Mutations in a minibinder against a Chloroflexota cohesin domain-containing protein

Target sequence: MSQTDSQGSITVEITPVDLAAASATIAFEVSLNTHSVDLSMDLAAAATLTTDTGRSVAALTWDAPKGGHHVSGKLIFPALVDGTPLLEGASQLTLMLTGIDAPERRFAWDLPF

Starting binder sequence: NKEEQEFRLLYEFFKDNEELARASLERNIKRFRREGGKSKSQFKLILYLIKVLIEIRKEKAKQ

All structures and binding effects described here are predicted by computation rather than measured in the laboratory.

Mutant 1. The starting binder, the first parent, receives two mutations in helix 3: Ser41 to Asp and Lys44 to Arg. Ser41 grazes target Ser56 and Val81, while Lys44 forms a salt bridge with target Asp82. The predicted effect is negative. Arg44 keeps the bridge and Asp41 rests on target Val81, but the new carboxylate lies near that of Asp82, and the two may repel.

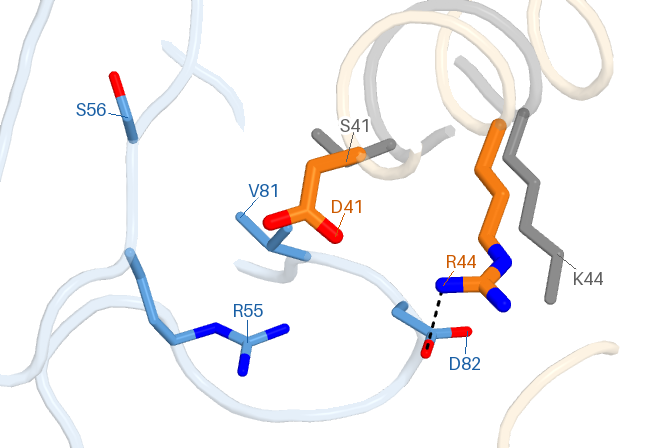
Ser41 to Asp and Lys44 to Arg near target Ser56, Val81 and Asp82, with old side chains gray, new ones orange and target residues blue. The close-ups each come from a single predicted structure, whose polar contacts are dashed; the text follows the consensus of the predictions, so the two can differ.

Mutant 2. Leu9 to Ala in helix 1 is combined with Arg31 to Glu in helix 2. Leu9 lies against target Ala24 and Leu80. Arg31 hydrogen-bonds to target Thr48 and the backbone of Ala44 and Ala47, and touches Ala45 and Ala58. The predicted effect is strongly negative, with no reliable placement of the binder. Glutamate cannot donate arginine's hydrogen bonds, a plausible cause, although the two mutations are not separated.

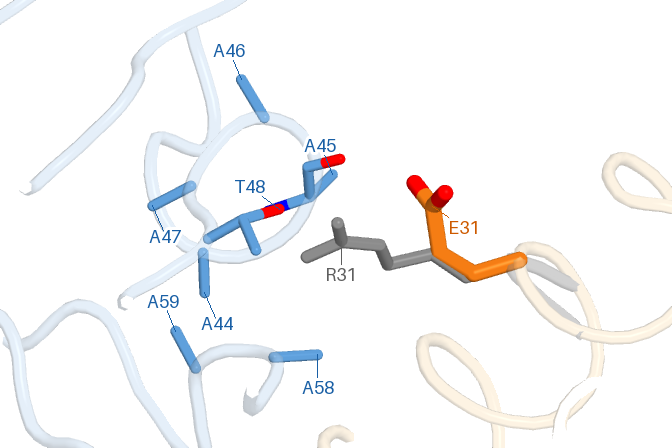
Arg31 to Glu, overlaid on the parent's pose, beside target Ala44, Ala47 and Thr48.

Mutant 3. The single mutation is Glu6 to Asn. In helix 1, Glu6 contacts target Leu80 and hydrogen-bonds to the backbone of Gly83. Here the predicted effect is negative, and the binding geometry is uncertain. The shorter side chain may reach this target loop poorly as this parent sits.

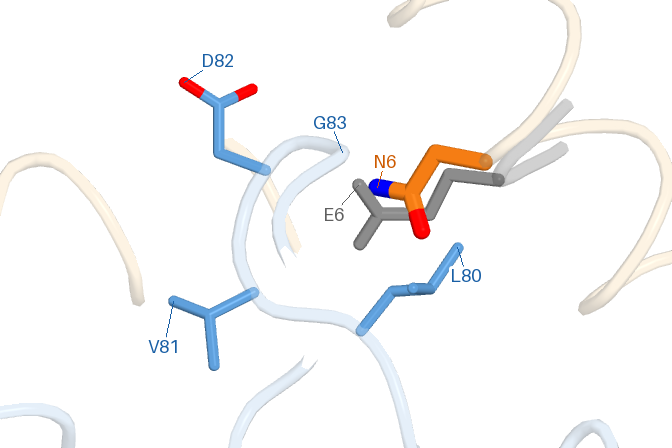
Glu6 to Asn beside target Leu80 and Gly83.

Mutant 4. Arg31 to Gln accompanies Leu45 to Met. Arg31 bonds to the target around Ala44 to Thr48, and Leu45, in helix 3, sits against target Leu60 and Pro78. A large negative effect is predicted, and the complex is not modelled reliably. Glutamine has less reach and fewer donors than arginine, while methionine changes the shape of a hydrophobic contact; either could be responsible.

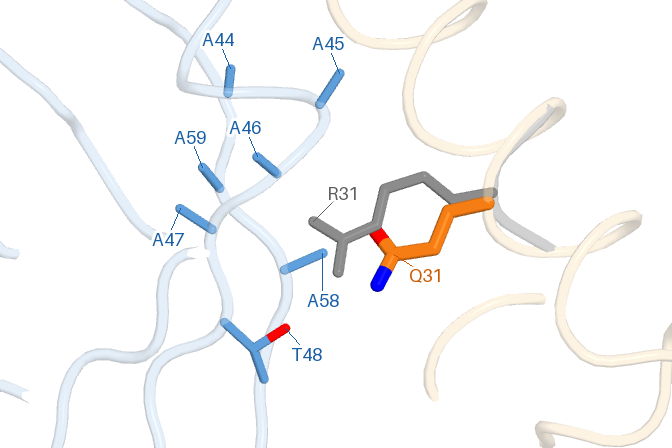
Arg31 to Gln, overlaid on the parent's pose, near target Ala44, Ala47 and Thr48.

Mutant 5. The mutations are Arg34 to Tyr in helix 2 and Leu49 to Asp in helix 3. The old residues only brush target Ala45 and Leu60, respectively. The predicted effect is strongly negative. No dependable model of the complex emerges, and such light contacts explain little. Aspartate may be costly near hydrophobic Leu60, or may disturb the binder's own fold.

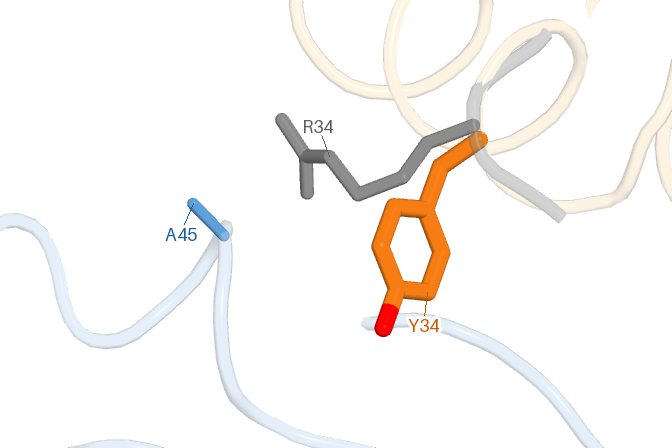
Arg34 to Tyr, overlaid on the parent's pose, next to target Ala45.

Mutant 6. Leu45 to Ile alters the residue lying against target Leu60 and Pro78. Its predicted effect is negative, and the new contacts are uncertain. Isoleucine is similarly hydrophobic but branches nearer the backbone, suggesting that shape matters here.

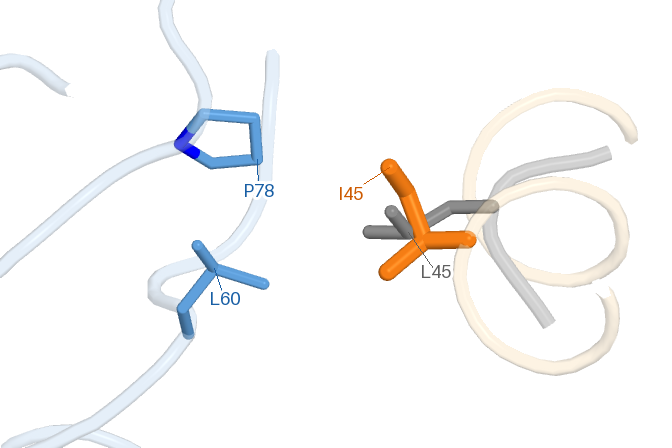
Leu45 to Ile against target Leu60 and Pro78.

Mutant 7. Glu6 to His puts a ring at the position contacting target Leu80 and Gly83. The effect is predicted to be negative. His6 keeps both the Leu80 contact and the backbone hydrogen bond to Gly83, so the contacts do not explain the decline.

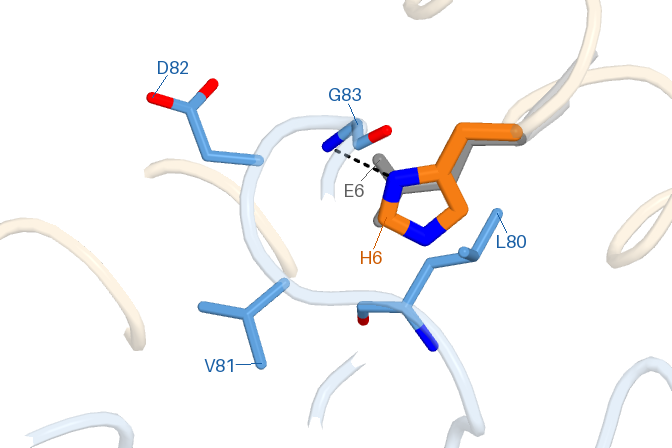
Glu6 to His beside target Leu80 and Gly83.

Mutant 8. Arg31 to Gln is paired with Ser41 to Pro. Arg31 bonds to target Ala44, Ala47 and Thr48, whereas Ser41 lightly touches target Ser56 and Val81. The predicted effect is negative and large, leaving the binder's position unresolved. Every mutant lacking Arg31 so far fares this way, but proline could also distort helix 3.

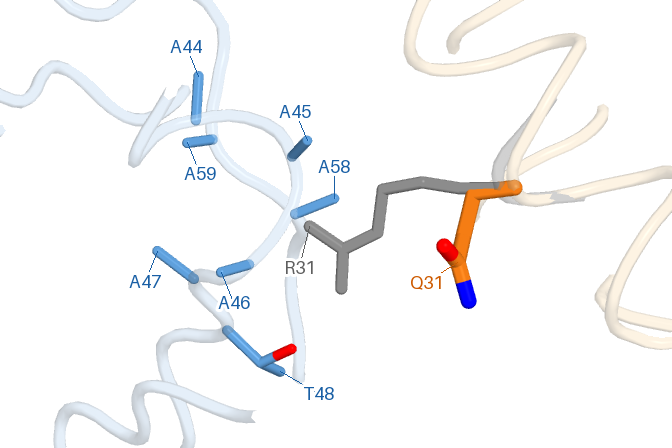
Arg31 to Gln, overlaid on the parent's pose, facing target Ala44, Ala47 and Thr48.

Mutant 9. Ser41 to Asp is made alone, at the edge of target Ser56 and Val81. A strongly negative effect is predicted, without a trustworthy binding geometry. Aspartate is therefore unfavorable by itself in these predictions, perhaps through repulsion from target Asp82. The smaller loss in mutant 1 suggests that Arg44 partly compensates.

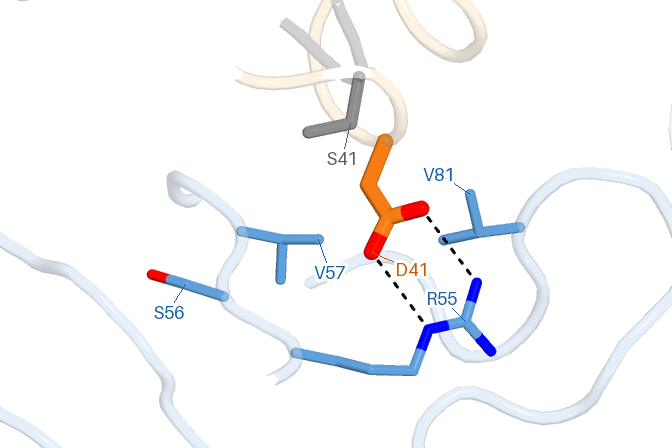
Ser41 to Asp near target Ser56 and Val81.

Mutant 10. Glu6 to Gln is combined with Leu20 to Tyr. Glu6 meets target Leu80 and Gly83, and Leu20, in helix 2, rests on target Thr61. Together their predicted effect is negative. Gln6 hydrogen-bonds to the target backbone at Leu80, Asp82 and Gly83, while Tyr20 trades the Thr61 contact for a hydrogen bond to target Asp63. The lost packing may outweigh the added bonds, though neither mutation is isolated.

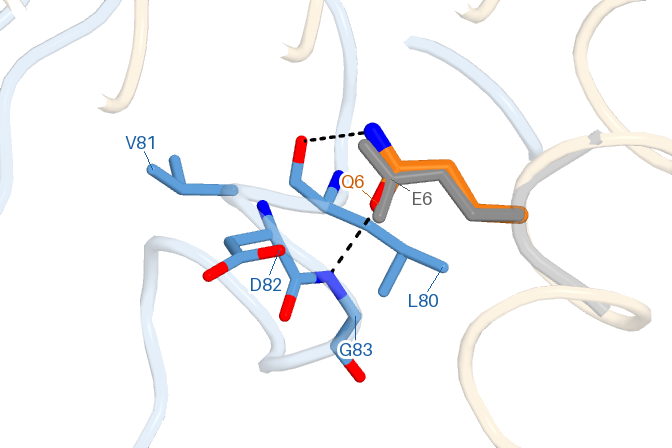
Glu6 to Gln beside target Leu80, Asp82 and Gly83.

Mutant 11. Phe14 to Trp enlarges a helix 1 ring that lies on target Leu60 and Thr61. The predicted effect is strongly negative, and the binder finds no well-defined position. The indole is probably too bulky for the space against this target strand.

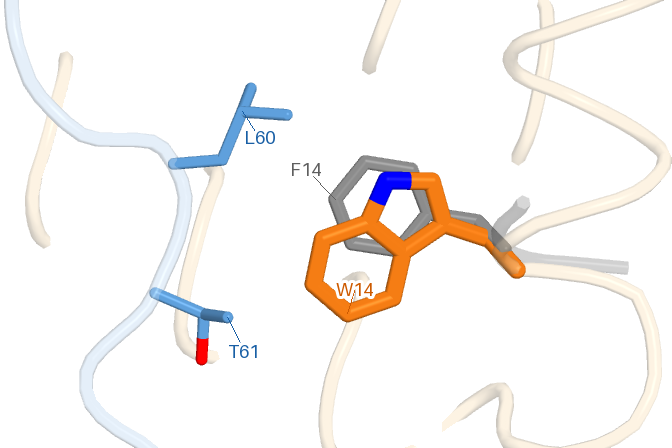
Phe14 to Trp against target Leu60 and Thr61.

Mutant 12. Lys2 to Glu is made together with Phe14 to Trp. Lys2, early in helix 1, touches target Gly83, and Phe14 covers target Leu60 and Thr61. The prediction is a large negative effect, with an unreliable complex. Trp14 alone suffices for such a loss, so little can be inferred about Glu2.

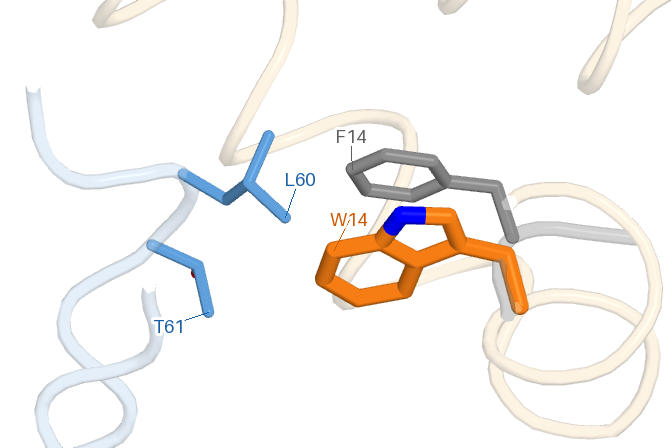
Phe14 to Trp, in the double mutant, near target Leu60 and Thr61.

Mutant 13. The mutations are Leu9 to Gly and Leu20 to Lys. Leu9 contacts target Ala24 and Leu80, and Leu20 contacts target Thr61. The predicted effect is positive, and this mutant becomes the parent. Gly9 only skims Ala24, while Lys20 keeps the Thr61 contact and adds a salt bridge to target Asp63. Unlike tyrosine, lysine provides both packing and a complementary charge, a likely benefit, although the credit cannot be divided. Leu9 appears dispensable, which points toward Glu31 as the problem in mutant 2.

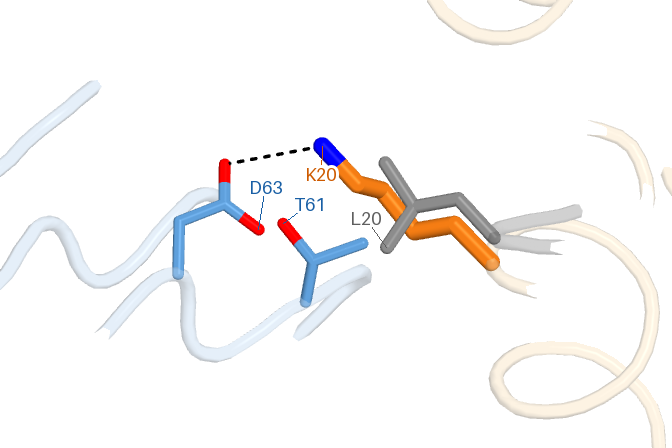
Leu20 to Lys beside target Thr61 and Asp63.

Mutant 14. Gln42 to Ile changes a helix 3 residue in marginal contact with target Ala58. Its predicted effect is positive, so Ile42 joins Gly9 and Lys20 in the parent. Ile42 also makes only light contact with Ala58. Elsewhere, binder Glu6 gains a hydrogen bond to the backbone of target Asp82, and binder Asn28 one to that of target Ala59, although binder Glu3 approaches the like charge of Asp82. The benefit may come from a small shift in how the binder sits.

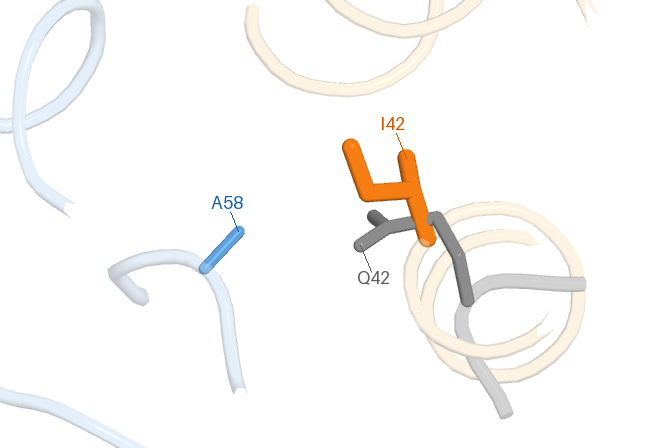
Gln42 to Ile next to target Ala58.

Mutant 15. Lys2 to Glu accompanies Phe13 to Tyr. Lys2 touches target Gly83, and Phe13, in helix 1, nestles against target Thr25, Leu60 and Ile76. The pair has a negative predicted effect. Both positions keep their contacts, and Tyr13 adds a hydrogen bond to target Thr61. Burying a hydroxyl or adding negative charge near the Asp82 loop may be costly, but the contacts do not settle the cause.

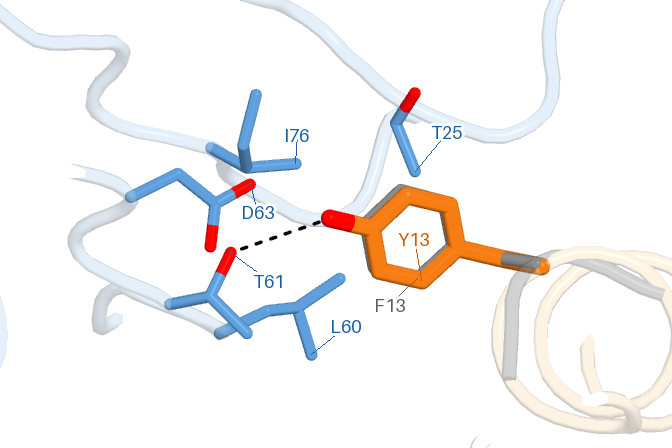
Phe13 to Tyr among target Thr25, Leu60, Thr61 and Ile76.

Mutant 16. Glu6 to Asn is made in the current parent, where Glu6 touches target Leu80 and hydrogen-bonds to the backbone of Asp82 and Gly83. The predicted effect is positive, and the mutation is kept. Asn6 preserves both bonds and lies against all three residues. Binder Tyr48 gains a hydrogen bond to target Asp82, and binder Arg31 recovers its bond to the backbone of target Ala44. A short, neutral amide may suit the acidic loop once the binder has shifted. The opposite result in mutant 3 shows that the predicted benefit depends on the accompanying mutations.

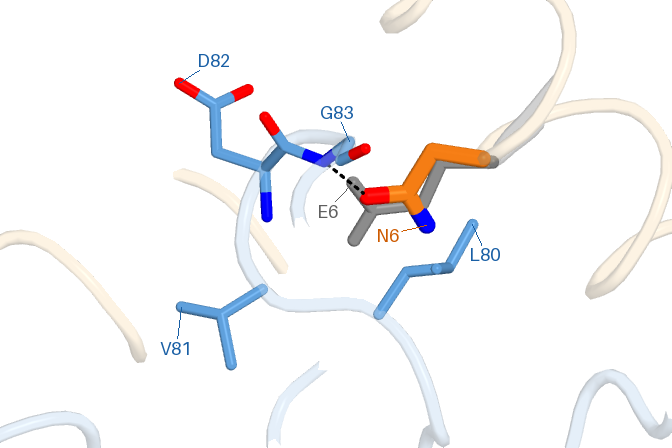
Glu6 to Asn beside target Leu80, Asp82 and Gly83.

Mutant 16 is the best design overall, carrying Glu6 to Asn, Leu9 to Gly, Leu20 to Lys and Gln42 to Ile. Its interface is modelled with confidence, and the predicted effect relative to the starting binder is strongly positive.

Final binder sequence: NKEEQNFRGLYEFFKDNEEKARASLERNIKRFRREGGKSKSIFKLILYLIKVLIEIRKEKAKQ

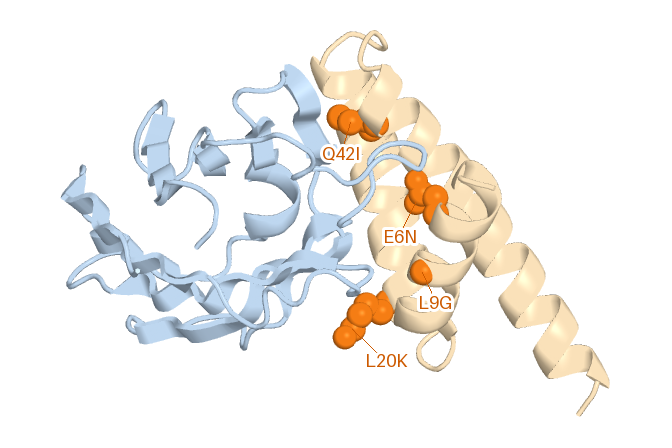
The final complex, with the target pale blue, the binder pale orange and side chains that differ from the start shown as orange spheres.

The predictions favor closely fitting hydrophobic side chains around target Leu60, supplied by binder Leu10, Phe13, Phe14 and Leu45. Around these, they favor positive charges facing the target's aspartates: binder Lys20 at Asp63, Arg27 at Asp42 and Lys44 at Asp82. Binder Arg31 appears to be an important hydrogen-bond donor to target Ala44, Ala47 and Thr48, though it is never mutated alone. Binder position 42 favors isoleucine over glutamine beside target Ala58, position 9 tolerates glycine alongside Lys20, and with these changes position 6 favors asparagine against the target loop from Leu80 to Gly83.

The predictions argue against tryptophan at binder position 14, isoleucine at 45, aspartate at 41 and, in the starting binder, histidine at 6. They also counsel against trading packing for hydrogen bonds, since added bonds alone do not ensure better predicted binding.